The target was a HEPN domain-containing protein from Caulobacterales, possibly a single domain of it.

Target sequence: MSRRAPRRRGGADWLLAYTFLRNAAGFHEAAETAQDRHPEVTRYFLAIAIELALKAYLLDRGMSDDWNRIHIRHDLTKALKCARRAGFIGAPLGLSALAALLSPYYKVHAVSAMTPEAVASVSWPEACETVRDLIAGVSATIDREALDDEPSLMNMEGE

Starting minibinder sequence: MKKYFEITAEEAALIAKLYAANGGKPPSKKERKKGIKKIGNLDKKEIKYLEEALEKFEKILDF

Co-folded model of the target and the binder:
């Protein structure tokens, strides 16, 4: 199986990709809501949203959920590297730095242990925007591939 | 392993309240009841909803 070849929508991974992306959007919305009173939760939920959005892209590109779980786990930097190797060019500015900052803490479930210096190095409203742009970029990619598979263009006749 | 479970924004917001009540981190199964008590003002229906959301969340993140 080619690592760069997209899977067809009927391969189940496409439906799972949309599920991951919708979950990323839900956690991102919750992260924004938590900012004023619980910024520590915002940071955690942004990390979750990054993982889910990048894995949604990988699922759409044909990587299995099992492969992602085994080889990426919760490593946000590796998730971004894998997505780029699979052709993702829509990473917003600042995503790489944000993922690199969060990943060491997130992969051991310790985002709450980020040092004050690490926390202060980020504008968290801008981080929320970065993750929003990531989710939008992945959504646009998945929607574009769905249109390319539209039965009315290629598969309408059952071919 | 997680399949096609979706977390709504409302469910994620409830999970966020539980994390906040647990020092900003995921609670263990023992810590869940303590965190739910600390949130306070949750009726029976809301507690059940939160517990179901947590089960979905754990499957999504491969607890």
């Amino acid at each position: 199986m080619s690592r760069r070849a997209p899977r067809r929508r009927g391969g189940a991974d496409w439906l799972l990709a949309y599920t991951f992306l919708r979950n990323a959007a839900g956690f991102h919305e919750a992260a924004e809501t938590a900012q004023d009173r619980h910024p520590e939760v915002t940071r955690y939920f942004l990390a979750i949203a990054i993982e889910l959005a990048l894995k949604a892209y990988l699922l759409d590109r044909g990587m299995s959920d099992d492969w992602n779980r085994i080889h990426i786990r919760h490593d946000l930097t590796k998730a971004l590297k894998c997505a780029r190797r699979a052709g993702f060019i829509g990473a917003p500015l600042g995503l790489s730095a944000l993922a690199a900052l969060l990943s060491p803490y997130y992969k051991v479930h310790a985002v709450s242990a980020m040092t004050p210096e690490a926390v202060a190095s980020v504008s968290w409203p801008e981080a929320c925007e970065t993750v929003r742009d990531l989710i939008a970029g992945v959504s646009a990619t998945i929607d574009r591939e769905a249109l390319d598979d539209e039965p009315s263009l290629m598969n309408m006749e059952g071919e | 392993m997680k399949k096609y479970f979706e977390i709504t924004a409302e469910e994620a917001a409830l999970i966020a309240k539980l994390y906040a009540a647990n020092g900003g981190k995921p609670p263990s199964k023992k810590e869940r009841k303590k965190g739910i008590k600390k949130i306070g003002n949750l009726d029976k229906k809301e507690i059940k909803y939160l517990e179901e959301a947590l089960e979905k969340f754990e499957k999504i993140l491969d607890f």

All structures and effects described here are predictions from a structural model, and none was verified by measurement.

The first mutant carried P26A, in a binder loop, and its computed binding went down. The proline had rested against target Y44, whereas alanine kept no stable contact with the target. Binder Y19 also lost its packing against target F45, although binder K3 gained a contact with target D65. The rigid proline ring may have helped to hold this loop in shape beside Y44. The mutation was not kept.

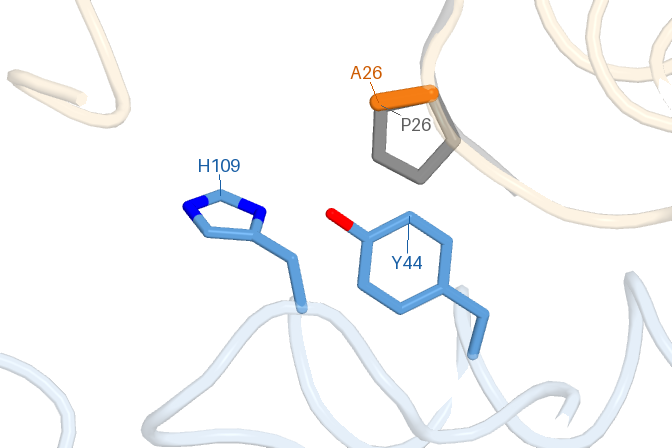
Binder P26A with target Y44 and H109, showing the old side chain in gray, the new one in orange and target residues in blue. Throughout, dashed lines are the polar contacts of just the one model drawn; the text counts only contacts that most of the models share.

Y4N, in the binder's N-terminal loop, left computed binding essentially unchanged. The tyrosine had lain against target L15 and L16, and the smaller, polar asparagine found no lasting partner. That hydrophobic contact therefore appeared dispensable, and the starting design remained the parent sequence.

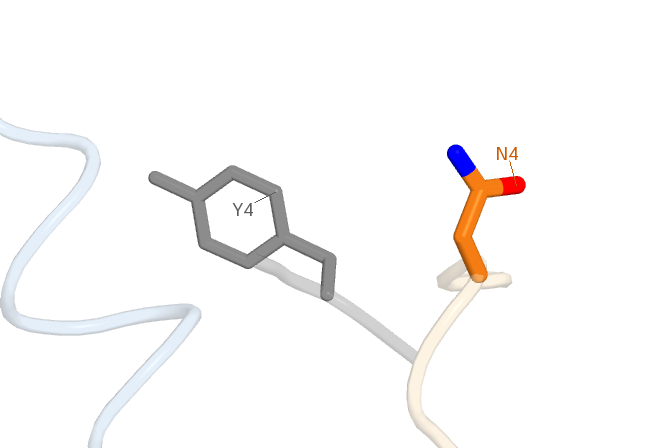
Binder Y4N, with the old binder superimposed on the new pose and no target residue near enough to be drawn.

The Y19W mutant, altered in binder helix 1, outperformed the parent sequence in silico. Tyrosine had packed against target Y44 and F45; tryptophan retained both and also reached V41. Binder F63 additionally came to rest on target Y44. The larger indole ring probably covered this aromatic and aliphatic patch more completely. This mutant became the parent sequence.

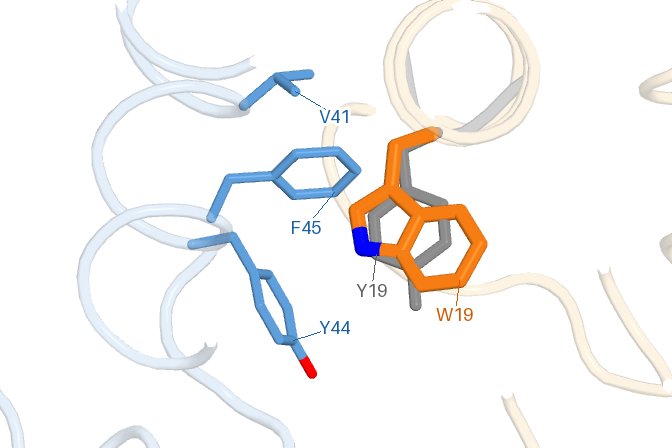
Binder Y19W with target V41, Y44 and F45.

On the W19 background, Y4N again made no appreciable difference to the score. Here the tyrosine had hydrogen-bonded to target D13 and packed against D13, L15 and L16, while asparagine formed a hydrogen bond to target T19 instead. Binder I7 and I60 gained contacts with target N23 and F20, respectively. These gains may have offset the losses, and the mutation was not adopted.

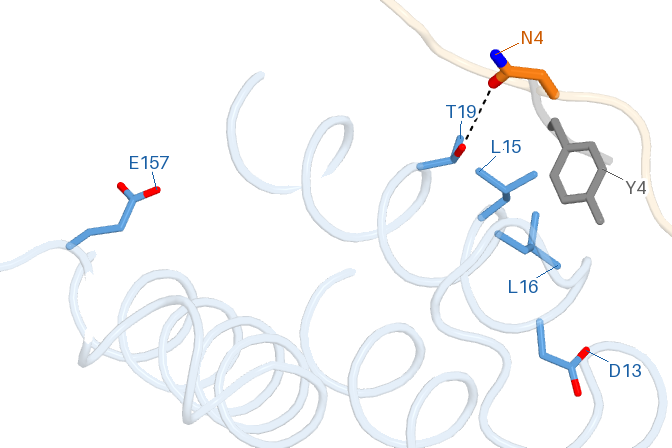
Binder Y4N with target D13, L15, L16, T19 and E157.

With G24Q, in the loop after binder helix 1, computed binding fell sharply. Glycine had only grazed target E40, V41, Y44 and S112. Glutamine packed against E40 and V41 and hydrogen-bonded to the E40 backbone, so the added contacts did not explain the decline. One possibility is that the loop needed a backbone conformation readily accessible only to glycine. G24 was retained.

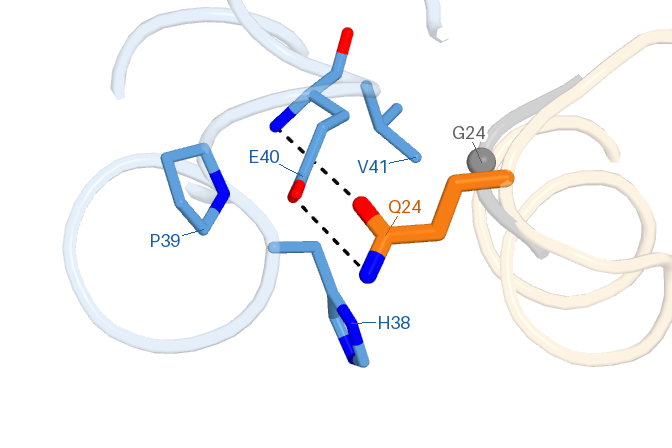
Binder G24Q with target H38, P39, E40 and V41.

D62E, in the binder's C-terminal tail, scored about the same as the parent sequence. Aspartate had formed salt bridges with target R69 and R73. The longer glutamate paired with R69 alone and also packed against it. The bridge to R73 thus seemed to matter little, and the parent sequence was unchanged.

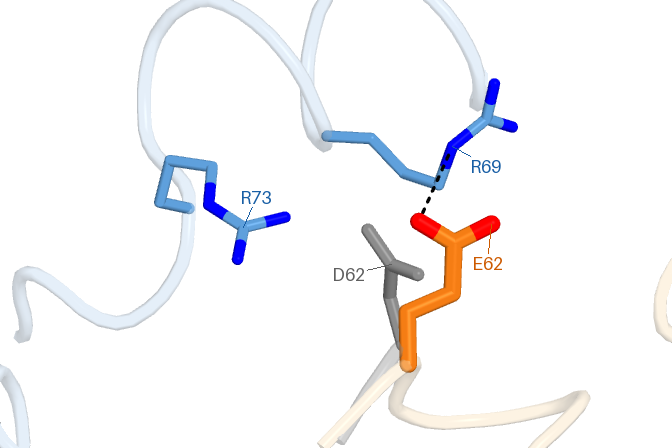
Binder D62E with target R69 and R73.

A mutant combining E6K, K59I, D62G and F63E was inferior by the score. In the N-terminal loop, E6 had formed a salt bridge with target R22; lysine still packed there but placed like charges together. At position 59 in helix 3, isoleucine preserved the backbone hydrogen bond to target R69. G62 exchanged the salt bridges with target R69 and R73 for a backbone hydrogen bond to R69. The terminal F63 had packed against target Y44, H74, Y106 and H109, whereas glutamate merely brushed R73. The loss could not be assigned to any one mutation, and the set was discarded.

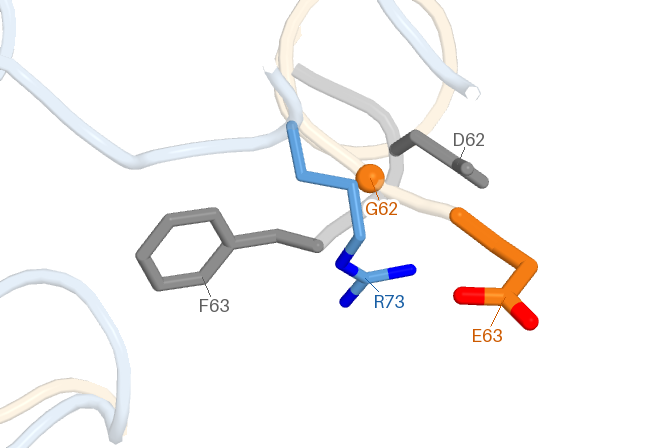
Binder F63E and D62G with target R73, the old binder being superimposed on the new pose.

D62G alone had no clear effect on computed binding. Glycine gave up the salt bridges to target R69 and R73 and made only glancing contact with R69 and H74. Charge pairs at a flexible, solvated terminus often contribute little, which could account for the tolerance of both glutamate and glycine. This mutation was therefore unlikely to have caused the preceding loss by itself. It was not carried forward.

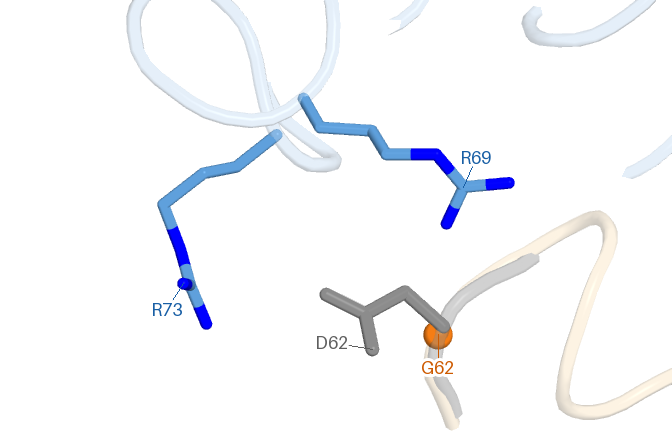
Binder D62G with target R69 and R73.

The E6N mutant underperformed in silico. Glutamate had both packed against target R22 and paired with its charge, but the shorter, neutral asparagine scarcely reached target T19, R22 or N23. At the other terminus, binder D62 gained a backbone hydrogen bond to target R73, and binder F63 lost contact with target Y106. Loss of the R22 interaction was the likeliest cause on this background, and E6 was kept.

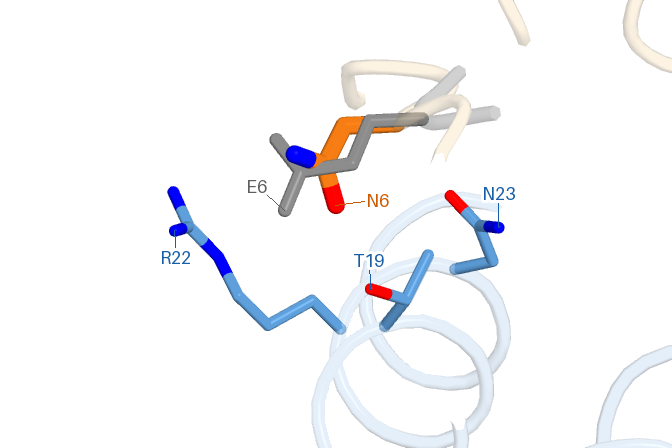
Binder E6N with target T19, R22 and N23.

Computed binding also went down with E6A. Alanine lacked the charge and length to engage target R22 and stayed at the margin of T19, R22 and N23. New packing of binder K3 against target F20 and D65 was apparently not enough to compensate. The result supported a contribution from the glutamate, which stayed in the parent sequence.

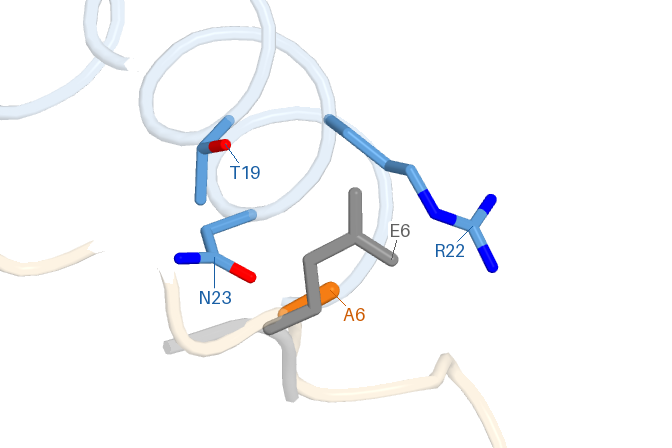
Binder E6A with target T19, R22 and N23.

P26E gave a mutant that was inferior to the parent sequence by the score. Glutamate maintained the proline's packing against target Y44 and added hydrogen bonds to Y44 and H109. However, binder W19 lost contact with target V41, and binder F63 with target Y44. Both replacements for P26 had now disturbed the packing of binder residue 19, suggesting that the proline helped to organize its surroundings. P26 was retained.

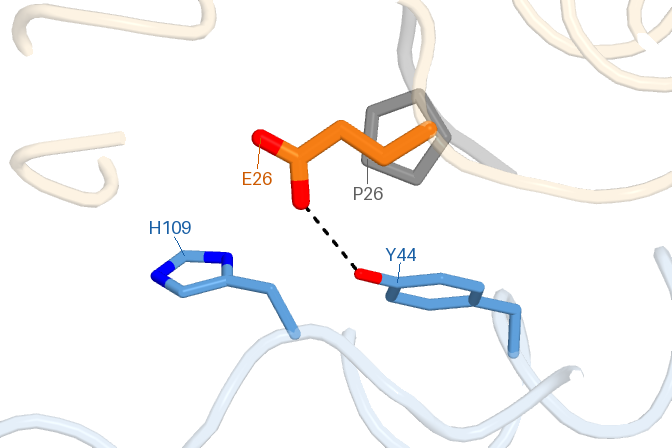
Binder P26E with target Y44 and H109.

F57Y, in binder helix 3, raised computed binding. Tyrosine packed against target F27 and I48, just as phenylalanine had, while binder F63 lost its contact with target Y44. The aromatic ring remained suited to this hydrophobic surface, but no new interaction was seen for the hydroxyl group, so the contacts left the gain unexplained. The mutant, carrying W19 and Y57, became the parent sequence.

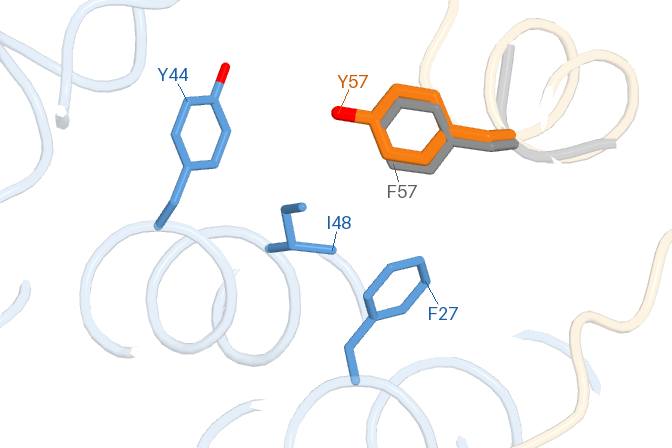
Binder F57Y with target F27, Y44 and I48.

Together, Y4R, A12Y, K59L and L61V underperformed by a wide margin in silico. R4 lost the tyrosine's packing against target L15 and L16. In helix 1, binder A12 had touched target F27; the much bulkier tyrosine packed against G26 and F27 and hydrogen-bonded to N23, including its backbone. L59 kept the backbone hydrogen bond to target R69. In helix 3, L61 had packed against target I48 and L52 and made a backbone hydrogen bond to H74, but the shorter valine only skimmed this region. Binder I60 gained target L52, and binder K3 lost target L16. Crowding at position 12 and underfilling at position 61 were both plausible causes, though neither was isolated. None of the mutations was kept.

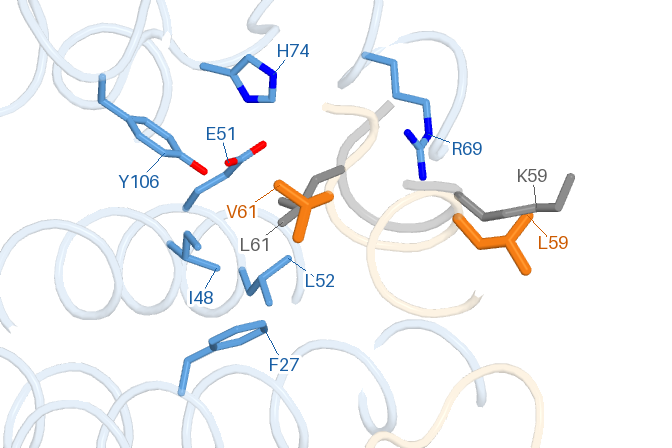
Binder L61V and K59L with target F27, I48, E51, L52, R69, H74 and Y106.

As a single mutation, E6K lowered computed binding. The salt bridge and packing with target R22 disappeared, and lysine made only marginal contact with target T19 and N23. Binder A9 gained a contact with target E29. As with asparagine and alanine, disengagement from R22 was a reasonable explanation, and the parent sequence was unchanged.

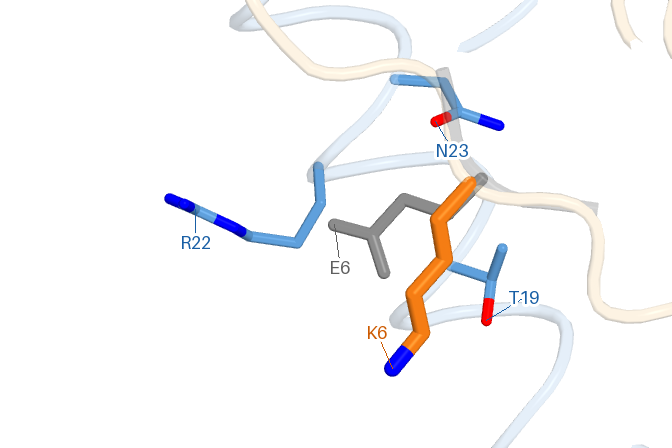
Binder E6K with target T19, R22 and N23.

The mutant bearing Y4L, E6M, I7L and D62S was markedly inferior by the score. In the N-terminal loop, L4 preserved the packing against target L15 and L16, and M6 lay against target T19 and R22 without the salt bridge. L7, like isoleucine, packed against target F27 and made a backbone hydrogen bond to N23. In the tail, S62 touched target R69 but could not pair with its charge. Binder I60 gained target N23 and L52, while binder K3, A12 and K59 lost their contacts with target L16, F27 and R69, respectively. The missing salt bridges may have contributed, but did not obviously account for so large a drop. The set was discarded.

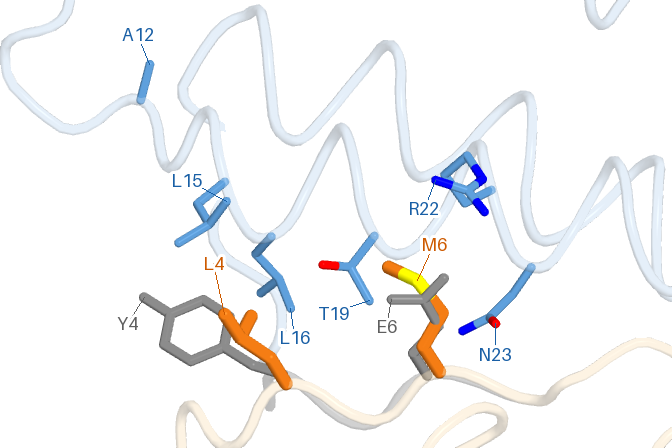
Binder Y4L and E6M with target A12, L15, L16, T19, R22 and N23.

The combination of Y4N, E6K, I15L and F63E was superior to the parent sequence by the score. N4 touched target L15 but no longer L16. K6 packed against target R22, with like-charge proximity replacing the salt bridge. In helix 1, binder I15 had packed against target F45, whereas leucine contacted F27. E63 exchanged the phenylalanine's packing against target H74 and H109 for a hydrogen bond to H74. Elsewhere, binder K3 shifted from target L16 to F20, and binder D62 gained a backbone hydrogen bond to target R73 while approaching the like-charged D65. Binder A12 and K59 lost their contacts with target F27 and R69, respectively.

Alone, Y4N had been neutral and E6K unfavorable, so the gain may have come from I15L, F63E or an interplay among the four. No mutant separated these possibilities. All four mutations entered the parent sequence.

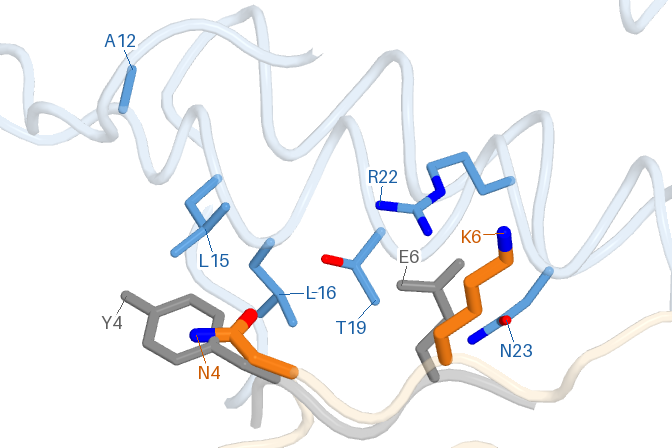
Binder Y4N and E6K with target A12, L15, L16, T19, R22 and N23.

With W19F, computed binding went down. Phenylalanine contacted the same target residues as tryptophan, namely V41, Y44 and F45, so simply reaching them was not sufficient. Tryptophan had now outscored both smaller aromatic residues, consistent with a benefit from its broader ring surface. W19 was retained.

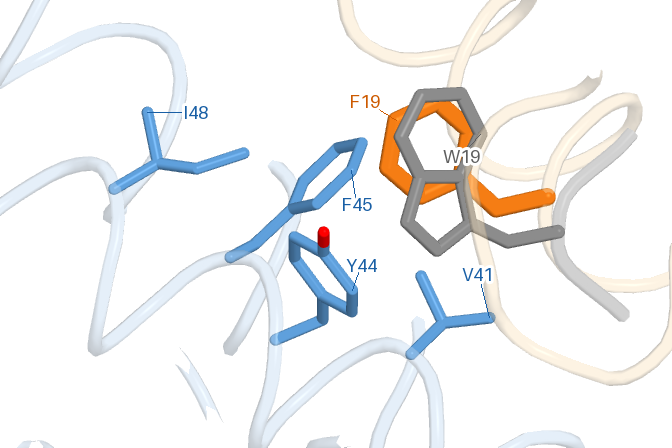
Binder W19F with target V41, Y44, F45 and I48.

The best design overall carried Y4N, E6K, I15L, Y19W, F57Y and F63E. It far outperformed the starting design in silico, and its interface was predicted with confidence.

Final minibinder sequence: MKKNFKITAEEAALLAKLWAANGGKPPSKKERKKGIKKIGNLDKKEIKYLEEALEKYEKILDE

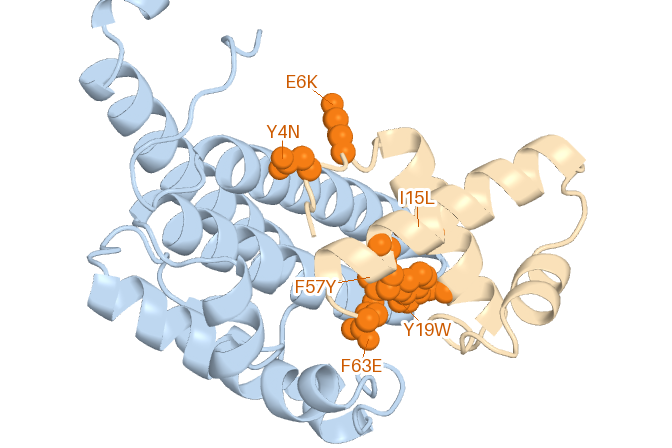
The whole final complex, with the target in pale blue, the binder in pale orange and side chains that differ from the start as orange spheres.

Overall, the predictions favored hydrophobic coverage of the target helices bearing F27, V41, Y44, F45 and I48. The clearest preferences were tryptophan at binder position 19, against target V41, Y44 and F45, and tyrosine at position 57, against target F27 and I48. Binder L15, A16, I60 and L61 extended this nonpolar surface, although their contributions were not tested singly. In the N-terminal loop, binder F5 and I7 made backbone hydrogen bonds to target N23 in both the starting and final designs.

The predictions also favored keeping binder G24 and P26, where polar replacements added hydrogen bonds yet lowered computed binding. Glutamate at binder position 6, opposite target R22, was preferred in every single-mutation comparison, although lysine was accommodated in the final combination. Binder positions 4 and 62 were permissive. The changes to avoid were a smaller ring at position 19, replacement of G24 or P26, and isolated removal of the E6 charge. Bulk at position 12 and a shorter side chain at position 61 remained suspect, having been tried only together in a mutant that scored far lower.